Designing a nanobody against a Sistotremastrum GSKIP domain-containing protein

The target is a GSKIP domain-containing protein from Sistotremastrum: MGDFYRDEMTRALSEQSYGISAYSISTSSRMDADAEVTILEGSKCTIHLNCNGYKLVAAAPAIPNTTTGVIYENMEELLQAVSPLFLKKRGELLVAKLNSRQRR

The starting nanobody, numbered sequentially along its chain, is: QVQLQESGGGLVQPGGSLRLSCIASGRITSSYLLGWFRQVPGKERTFVSGILVLFGETYYVNSVKGRFTISRDRAKNTVYLQMNSLKPEDTAVYYCAAINISKELIYWGQGTQVTVSS

Structure prediction before any mutation:
């Protein structure tokens, strides 16, 4: 389908919306898609998806201790690598799930 | 690989205090939740308390809030659970756990018995 990468990017980002400020699909083709993602830290990230996976192309402002060009298998792994606050949100959700199972 | 060793359990009267310790060996990164679970025979392990390594935020199940305090000594790679105002209902085997949030992988200690009885 000509929209596969756009649809996959949209699905991936919508599933991670709990841990990001905003996203939009900036470009797409049959072979790839780009998205602009504002992480909770405030940086605007350009994320590229193709058949090899997800990668961080650019960030403004730059993200300390982050390497562009690393390919991640999924959006979640990329966001955990570039956004400490995303990881914090995941931890909070985990604890909430663990607490909801508790009975006194 | 992470290995965990608990200590500090024992027999205590209601209203008493114990401090559990958990020494970790291996690499604990910022992606970990370190914590304590407890298990009564015949039931599954349940969450007691945790500390998120990245920011040091602490979490407690409602039944222990105000009575238990989790803390971490980063230099000793050790997690503590200070247990005050202990009740018979707190009797359980307490397990230290290291949860890698990024990889959804859990490492367990061997457990330490806490018995609260008059």

All structures here, and all gains, losses and ties, are computed rather than measured.

What does S30L+E104Q do to the starting binder? The pair is predicted to be tolerated, and the start remains the running best. Position 30 in CDR1 only grazes target Leu87, as serine or leucine. In CDR3, neutral glutamine gives up Glu104's salt bridge to target Arg90, but binder Lys103 gains one to target Glu77, which may compensate.

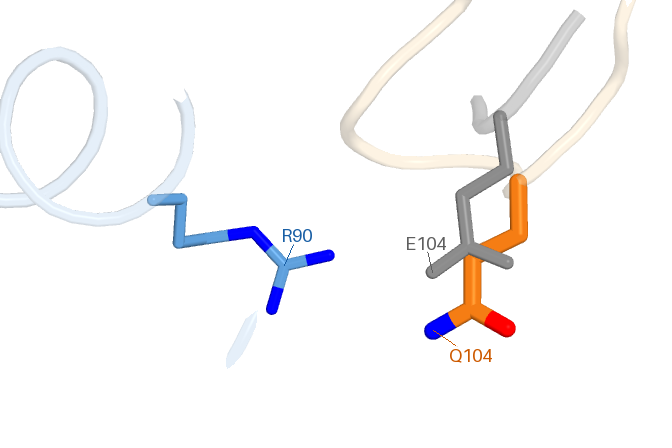
E104Q is shown beside target Arg90, with the old side chain gray, the new one orange and target residues blue. Here and below, any dashes link polar atoms that lie close in one sampled model; the text follows the consensus of the predictions, so the two can differ.

How does S31L+E104W fare? It comes out level in the prediction and is not kept. Leucine rests against target Leu87 much as Ser31 did. Tryptophan trades the salt bridge for broad contact with target Arg90 and Leu94, so that bridge appears replaceable.

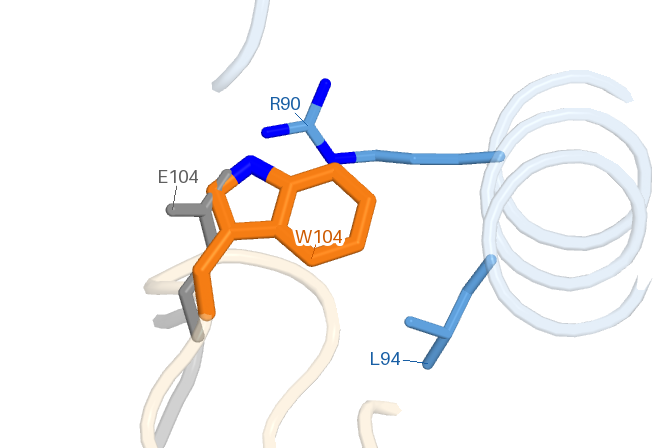
E104W is shown with target Arg90 and Leu94.

What about I101E+E104D, both in CDR3? This is predicted to be severely damaging, and no reliable binding arrangement emerges. In the running best, Ile101 lies against target Leu87 and Arg90, and its backbone hydrogen-bonds to the latter. A charge may suit that largely greasy spot poorly, although the shorter acid at 104 could also contribute.

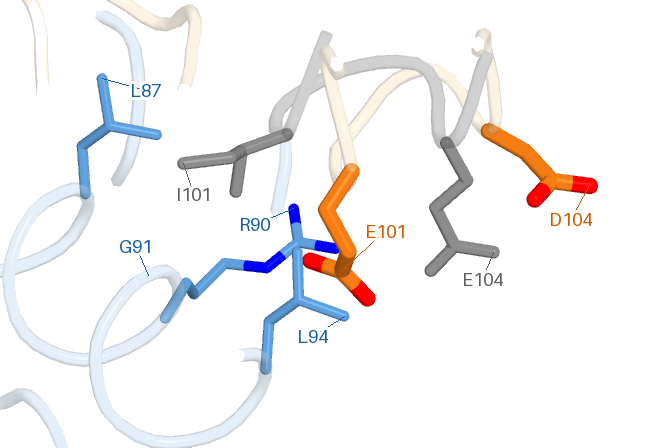
I101E+E104D is laid onto the earlier pose, near target Leu87, Arg90, Gly91 and Leu94.

What happens with F55Y+I101P? The pair is computed to be highly unfavorable, leaving the binder's placement uncertain. Tyrosine adds a hydroxyl to the CDR2 ring that touches target Pro84, Leu85 and Lys88. Proline restricts the CDR3 backbone and replaces Ile101's side chain. Either could be responsible.

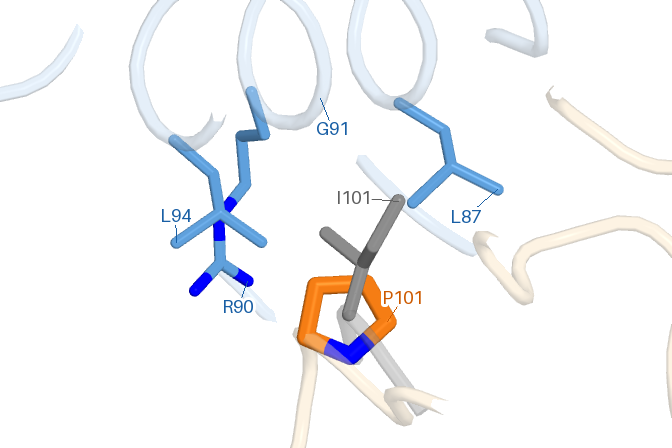
I101P is laid onto the earlier pose, near target Leu87, Arg90, Gly91 and Leu94.

Does S31G make a difference? It is predicted to be tolerated, without a gain, so the running best stands. Removing the serine side chain loosens contact with target Leu87, while binder Lys103 pairs with target Glu77. With leucine also accepted earlier, position 31 seems permissive.

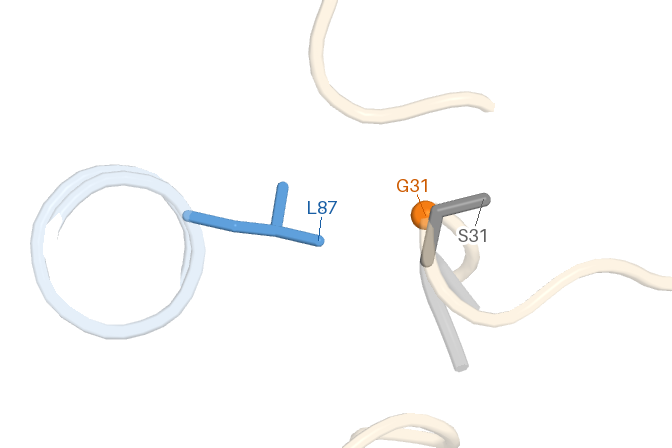
S31G is shown beside target Leu87.

Where does L52Y+E104G land? It comes out far behind in the prediction, with no dependable placement. Leu52 in CDR2 sits against target Lys88, where a tyrosine ring might be too bulky. Glycine removes the bridge to target Arg90 and may loosen CDR3. Since other replacements at 104 were tolerated, crowding at 52 is plausible but unproven.

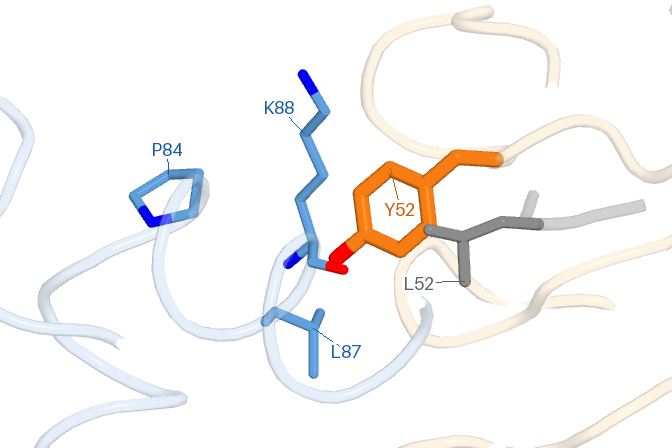
L52Y is shown with target Pro84, Leu87 and Lys88.

How does the binder take I101L+S102D? The prediction finds it very damaging, and the docking is uncertain. Leucine keeps Ile101's greasiness but branches differently, possibly spoiling the fit against target Leu87 and Arg90. Aspartate adds charge where Ser102 skims those residues and target Gln80. The two effects cannot be separated.

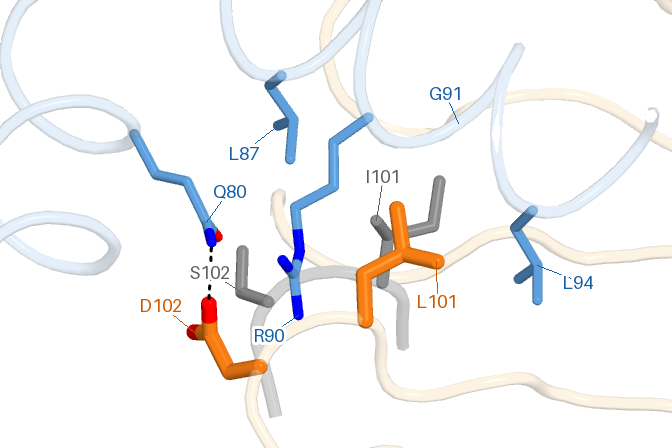
I101L+S102D is shown with target Gln80, Leu87, Arg90, Gly91 and Leu94.

What comes of L52V+F55Y? It is computed to be unfavorable, again without a trustworthy arrangement. Both original residues touch target Lys88. The shorter valine may fall short of it, or tyrosine's hydroxyl may fit badly. Both trials containing Tyr55 lose ground, but neither tests it alone.

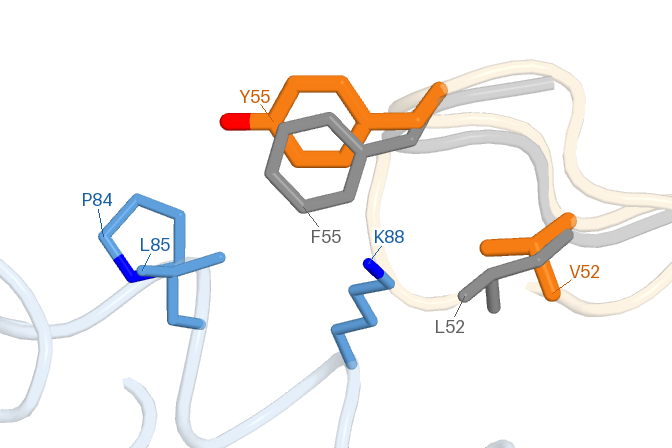
L52V+F55Y is laid onto the earlier pose, near target Pro84, Leu85 and Lys88.

What is the effect of F55D+N100R? The pair is predicted to be advantageous and becomes the running best. Aspartate gives up the ring's contacts with target Pro84 and Leu85, but stays against Lys88 and forms a salt bridge with it. In CDR3, Arg100 just reaches target Glu77, whereas asparagine had no lasting contact. Binder Glu104 also gains a bridge to target Lys97, while Ile101 loses its backbone hydrogen bond. Better charge matching may explain the gain, though neither mutation is tested alone.

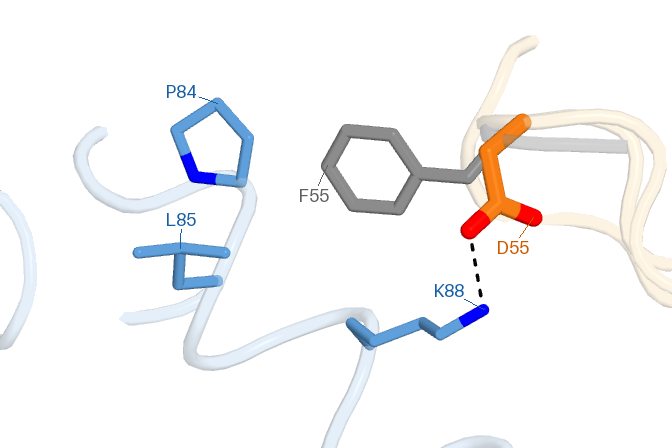
F55D is shown with target Pro84, Leu85 and Lys88.

How does L33M+L54W compare with this running best? It falls far behind in the prediction, and its position on the target is unclear. Leu33 in CDR1 touches target Val95, and Leu54 in CDR2 touches target Pro84 and Lys88. Flexible methionine and bulky tryptophan are both hydrophobic, so shape is a likelier problem than polarity.

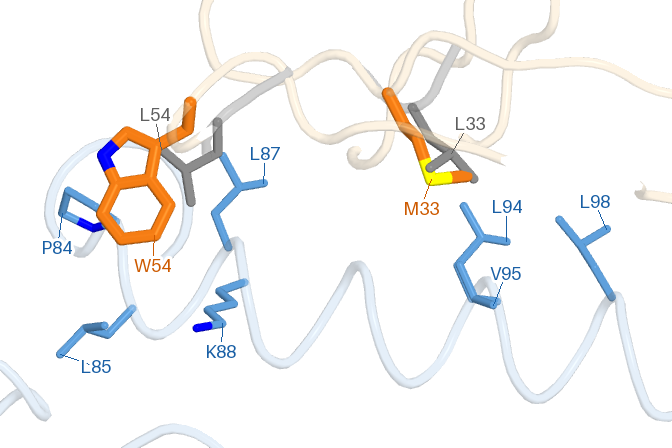
L33M+L54W is shown with target Pro84, Leu85, Leu87, Lys88, Leu94, Val95 and Leu98.

What does I101V change? It is predicted to be tolerated and is not carried forward. Valine is smaller but branches next to the backbone like isoleucine, and it preserves contact with target Leu87, Arg90 and Gly91. That shape may be what the site prefers.

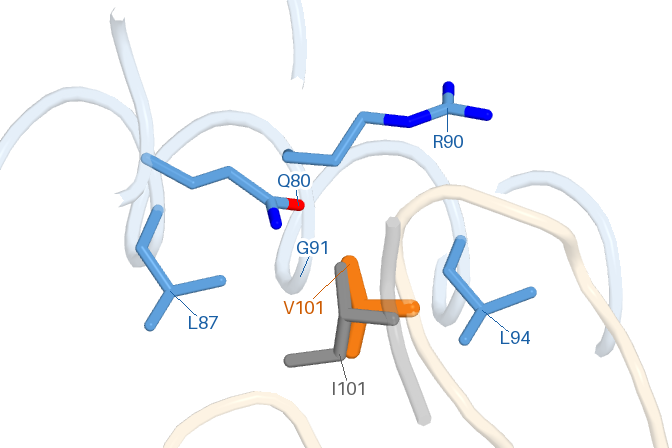
I101V is shown with target Gln80, Leu87, Arg90, Gly91 and Leu94.

And L54W on its own? It is computed to be strongly unfavorable. The ring touches target Pro84 and Leu87 instead of Pro84 and Lys88, and neighboring binder Asp55 loses its close packing with Lys88. Its bulk may disturb CDR2, and this mutation could by itself account for the earlier loss with L33M.

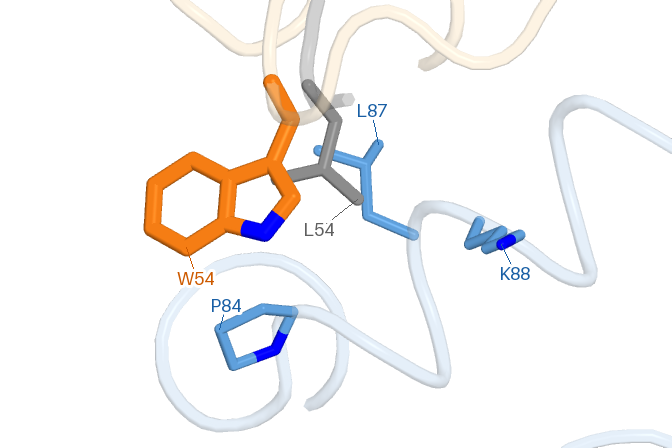
L54W is shown with target Pro84, Leu87 and Lys88.

What follows from S30I+L54I? This pair comes out ahead in the prediction and is adopted as the running best. Ile30 settles against target Leu87, which serine only brushed. Ile54 exchanges target Lys88 for Leu87 while keeping Pro84, and binder Leu52 gains contact with target Gly91. Covering Leu87 with compact hydrophobic groups may help, but Trp54 reached it too, so contact alone is not enough. The credit belongs to the pair.

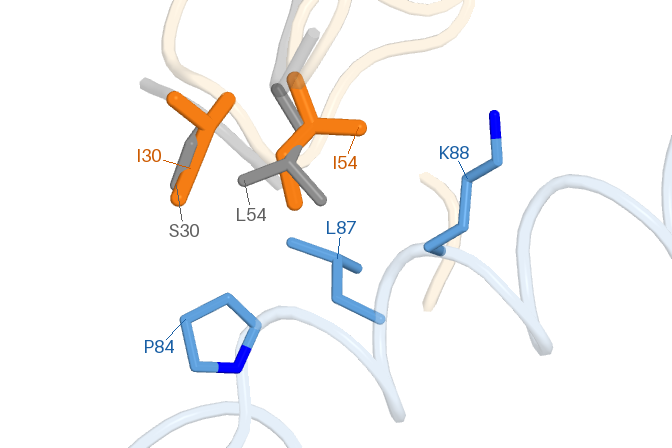
S30I+L54I is shown with target Pro84, Leu87 and Lys88.

How does I54G+Y59F turn out? It is predicted to be heavily damaging. Glycine abandons target Pro84 and Leu87. Further along CDR2, Phe59 keeps tyrosine's contact with target Val95 and adds Glu92. The lost hydrophobic cover at 54 seems the likelier cause, though the missing hydroxyl at 59 may matter too.

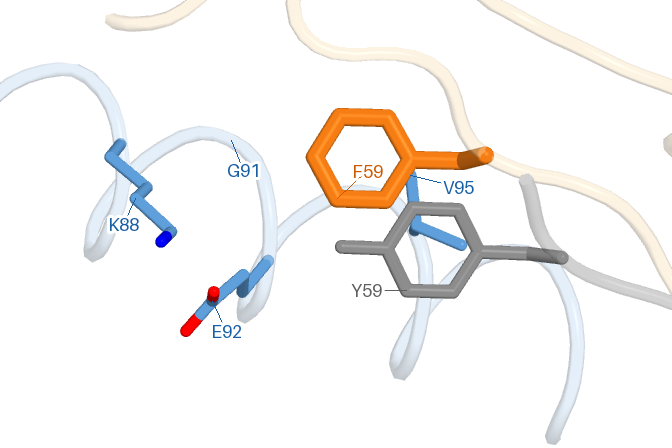
Y59F is shown with target Lys88, Gly91, Glu92 and Val95.

What about Y59S+S102D? The pair is computed to be unfavorable. Small Ser59 hardly reaches target Val95, which the ring covered. Asp102 only skims target Gln80 and Arg90, forms no salt bridge, and loses serine's faint contact with target Glu76. Reduced packing and repulsion from that glutamate are both possible explanations.

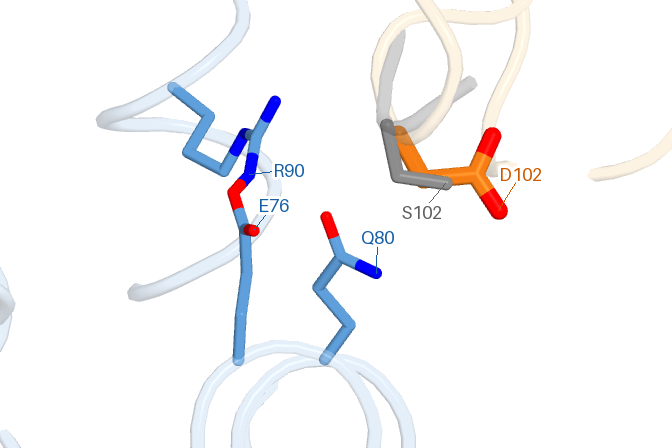
S102D is shown with target Glu76, Gln80 and Arg90.

What does D55E+I99E do? It comes out far behind in the prediction, with the binder docked differently. Glu55 pairs with target Arg90 instead of Lys88. In CDR3, Glu99 pairs with target Arg101, whereas isoleucine lay against target Leu94. Putting charge at a hydrophobic contact may drive the shift, and the new salt bridges do not make up for it.

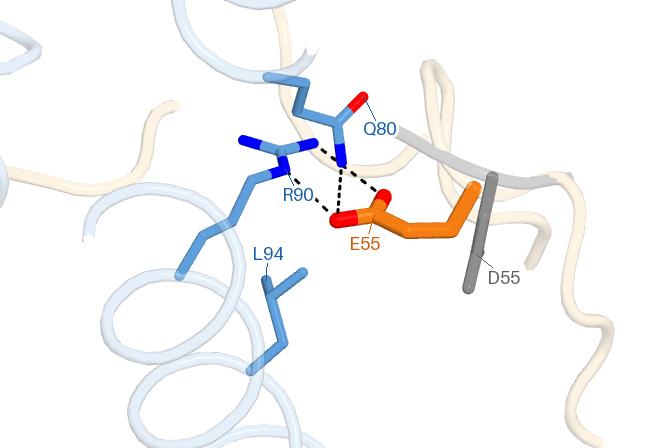
D55E is shown near target Gln80, Arg90 and Leu94, with the old binder laid onto the new pose.

How does S102V fare? It is predicted to be advantageous and becomes the running best. Valine sits against target Glu76 and Gln80, which serine only grazed, probably using the nonpolar stems of their side chains. The gain belongs to this single mutation, and comes despite binder Ser31 and Thr46 losing contact with target Leu87 and Gln102, respectively.

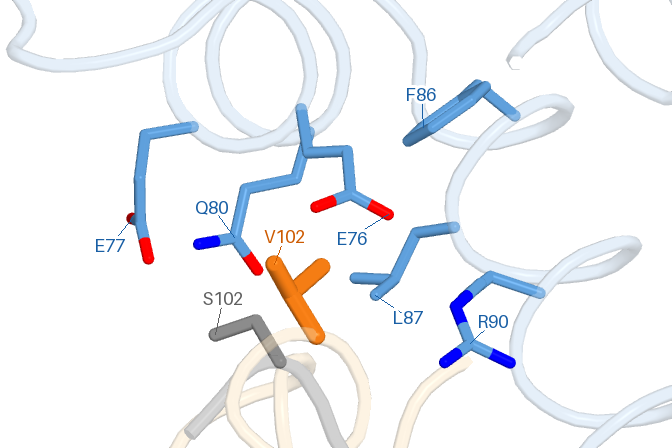
S102V is shown with target Glu76, Glu77, Gln80, Phe86, Leu87 and Arg90.

The overall best design carries S30I+L54I+F55D+N100R+S102V and comes out far ahead of the start in the prediction, with a confidently modelled interface: QVQLQESGGGLVQPGGSLRLSCIASGRITISYLLGWFRQVPGKERTFVSGILVIDGETYYVNSVKGRFTISRDRAKNTVYLQMNSLKPEDTAVYYCAAIRIVKELIYWGQGTQVTVSS

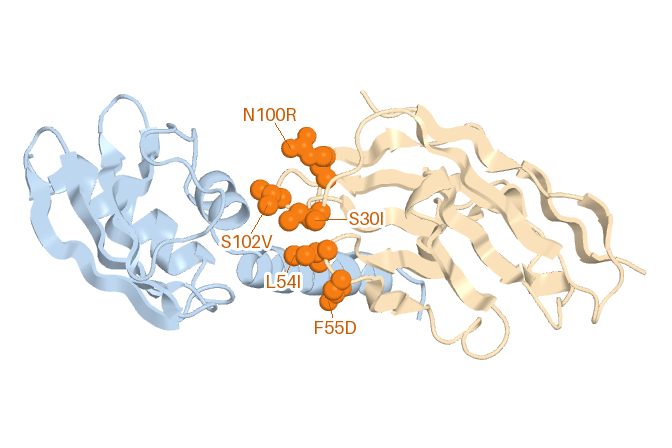
The final complex is shown with the target pale blue, the binder pale orange and the side chains that differ from the start as orange spheres.

What does this target want from a binder? The predictions favor hydrophobic cover along its helical surface. Binder Ile30, Ile54 and Ile101 gather around target Leu87, with valine also acceptable at 101, and Val102 meets target Glu76 and Gln80. Binder Leu52 lies against target Lys88 and Gly91. Binder Leu33, Ile99, Tyr59 and the framework's Phe37 and Phe47 cover target Leu94, Val95 and Leu98.

They also favor complementary charges around that core: binder Asp55 and Glu57 at target Lys88, Lys103 at target Glu77, and Glu104 at target Arg90 and Lys97, although binder positions 104 and 31 accept some variety. The clearest thing to avoid is tryptophan at 54. Evidence from paired mutations also argues against glycine at 54, tyrosine at 52 or 55, serine at 59, proline or leucine at 101, and acids at 99, 101 or 102.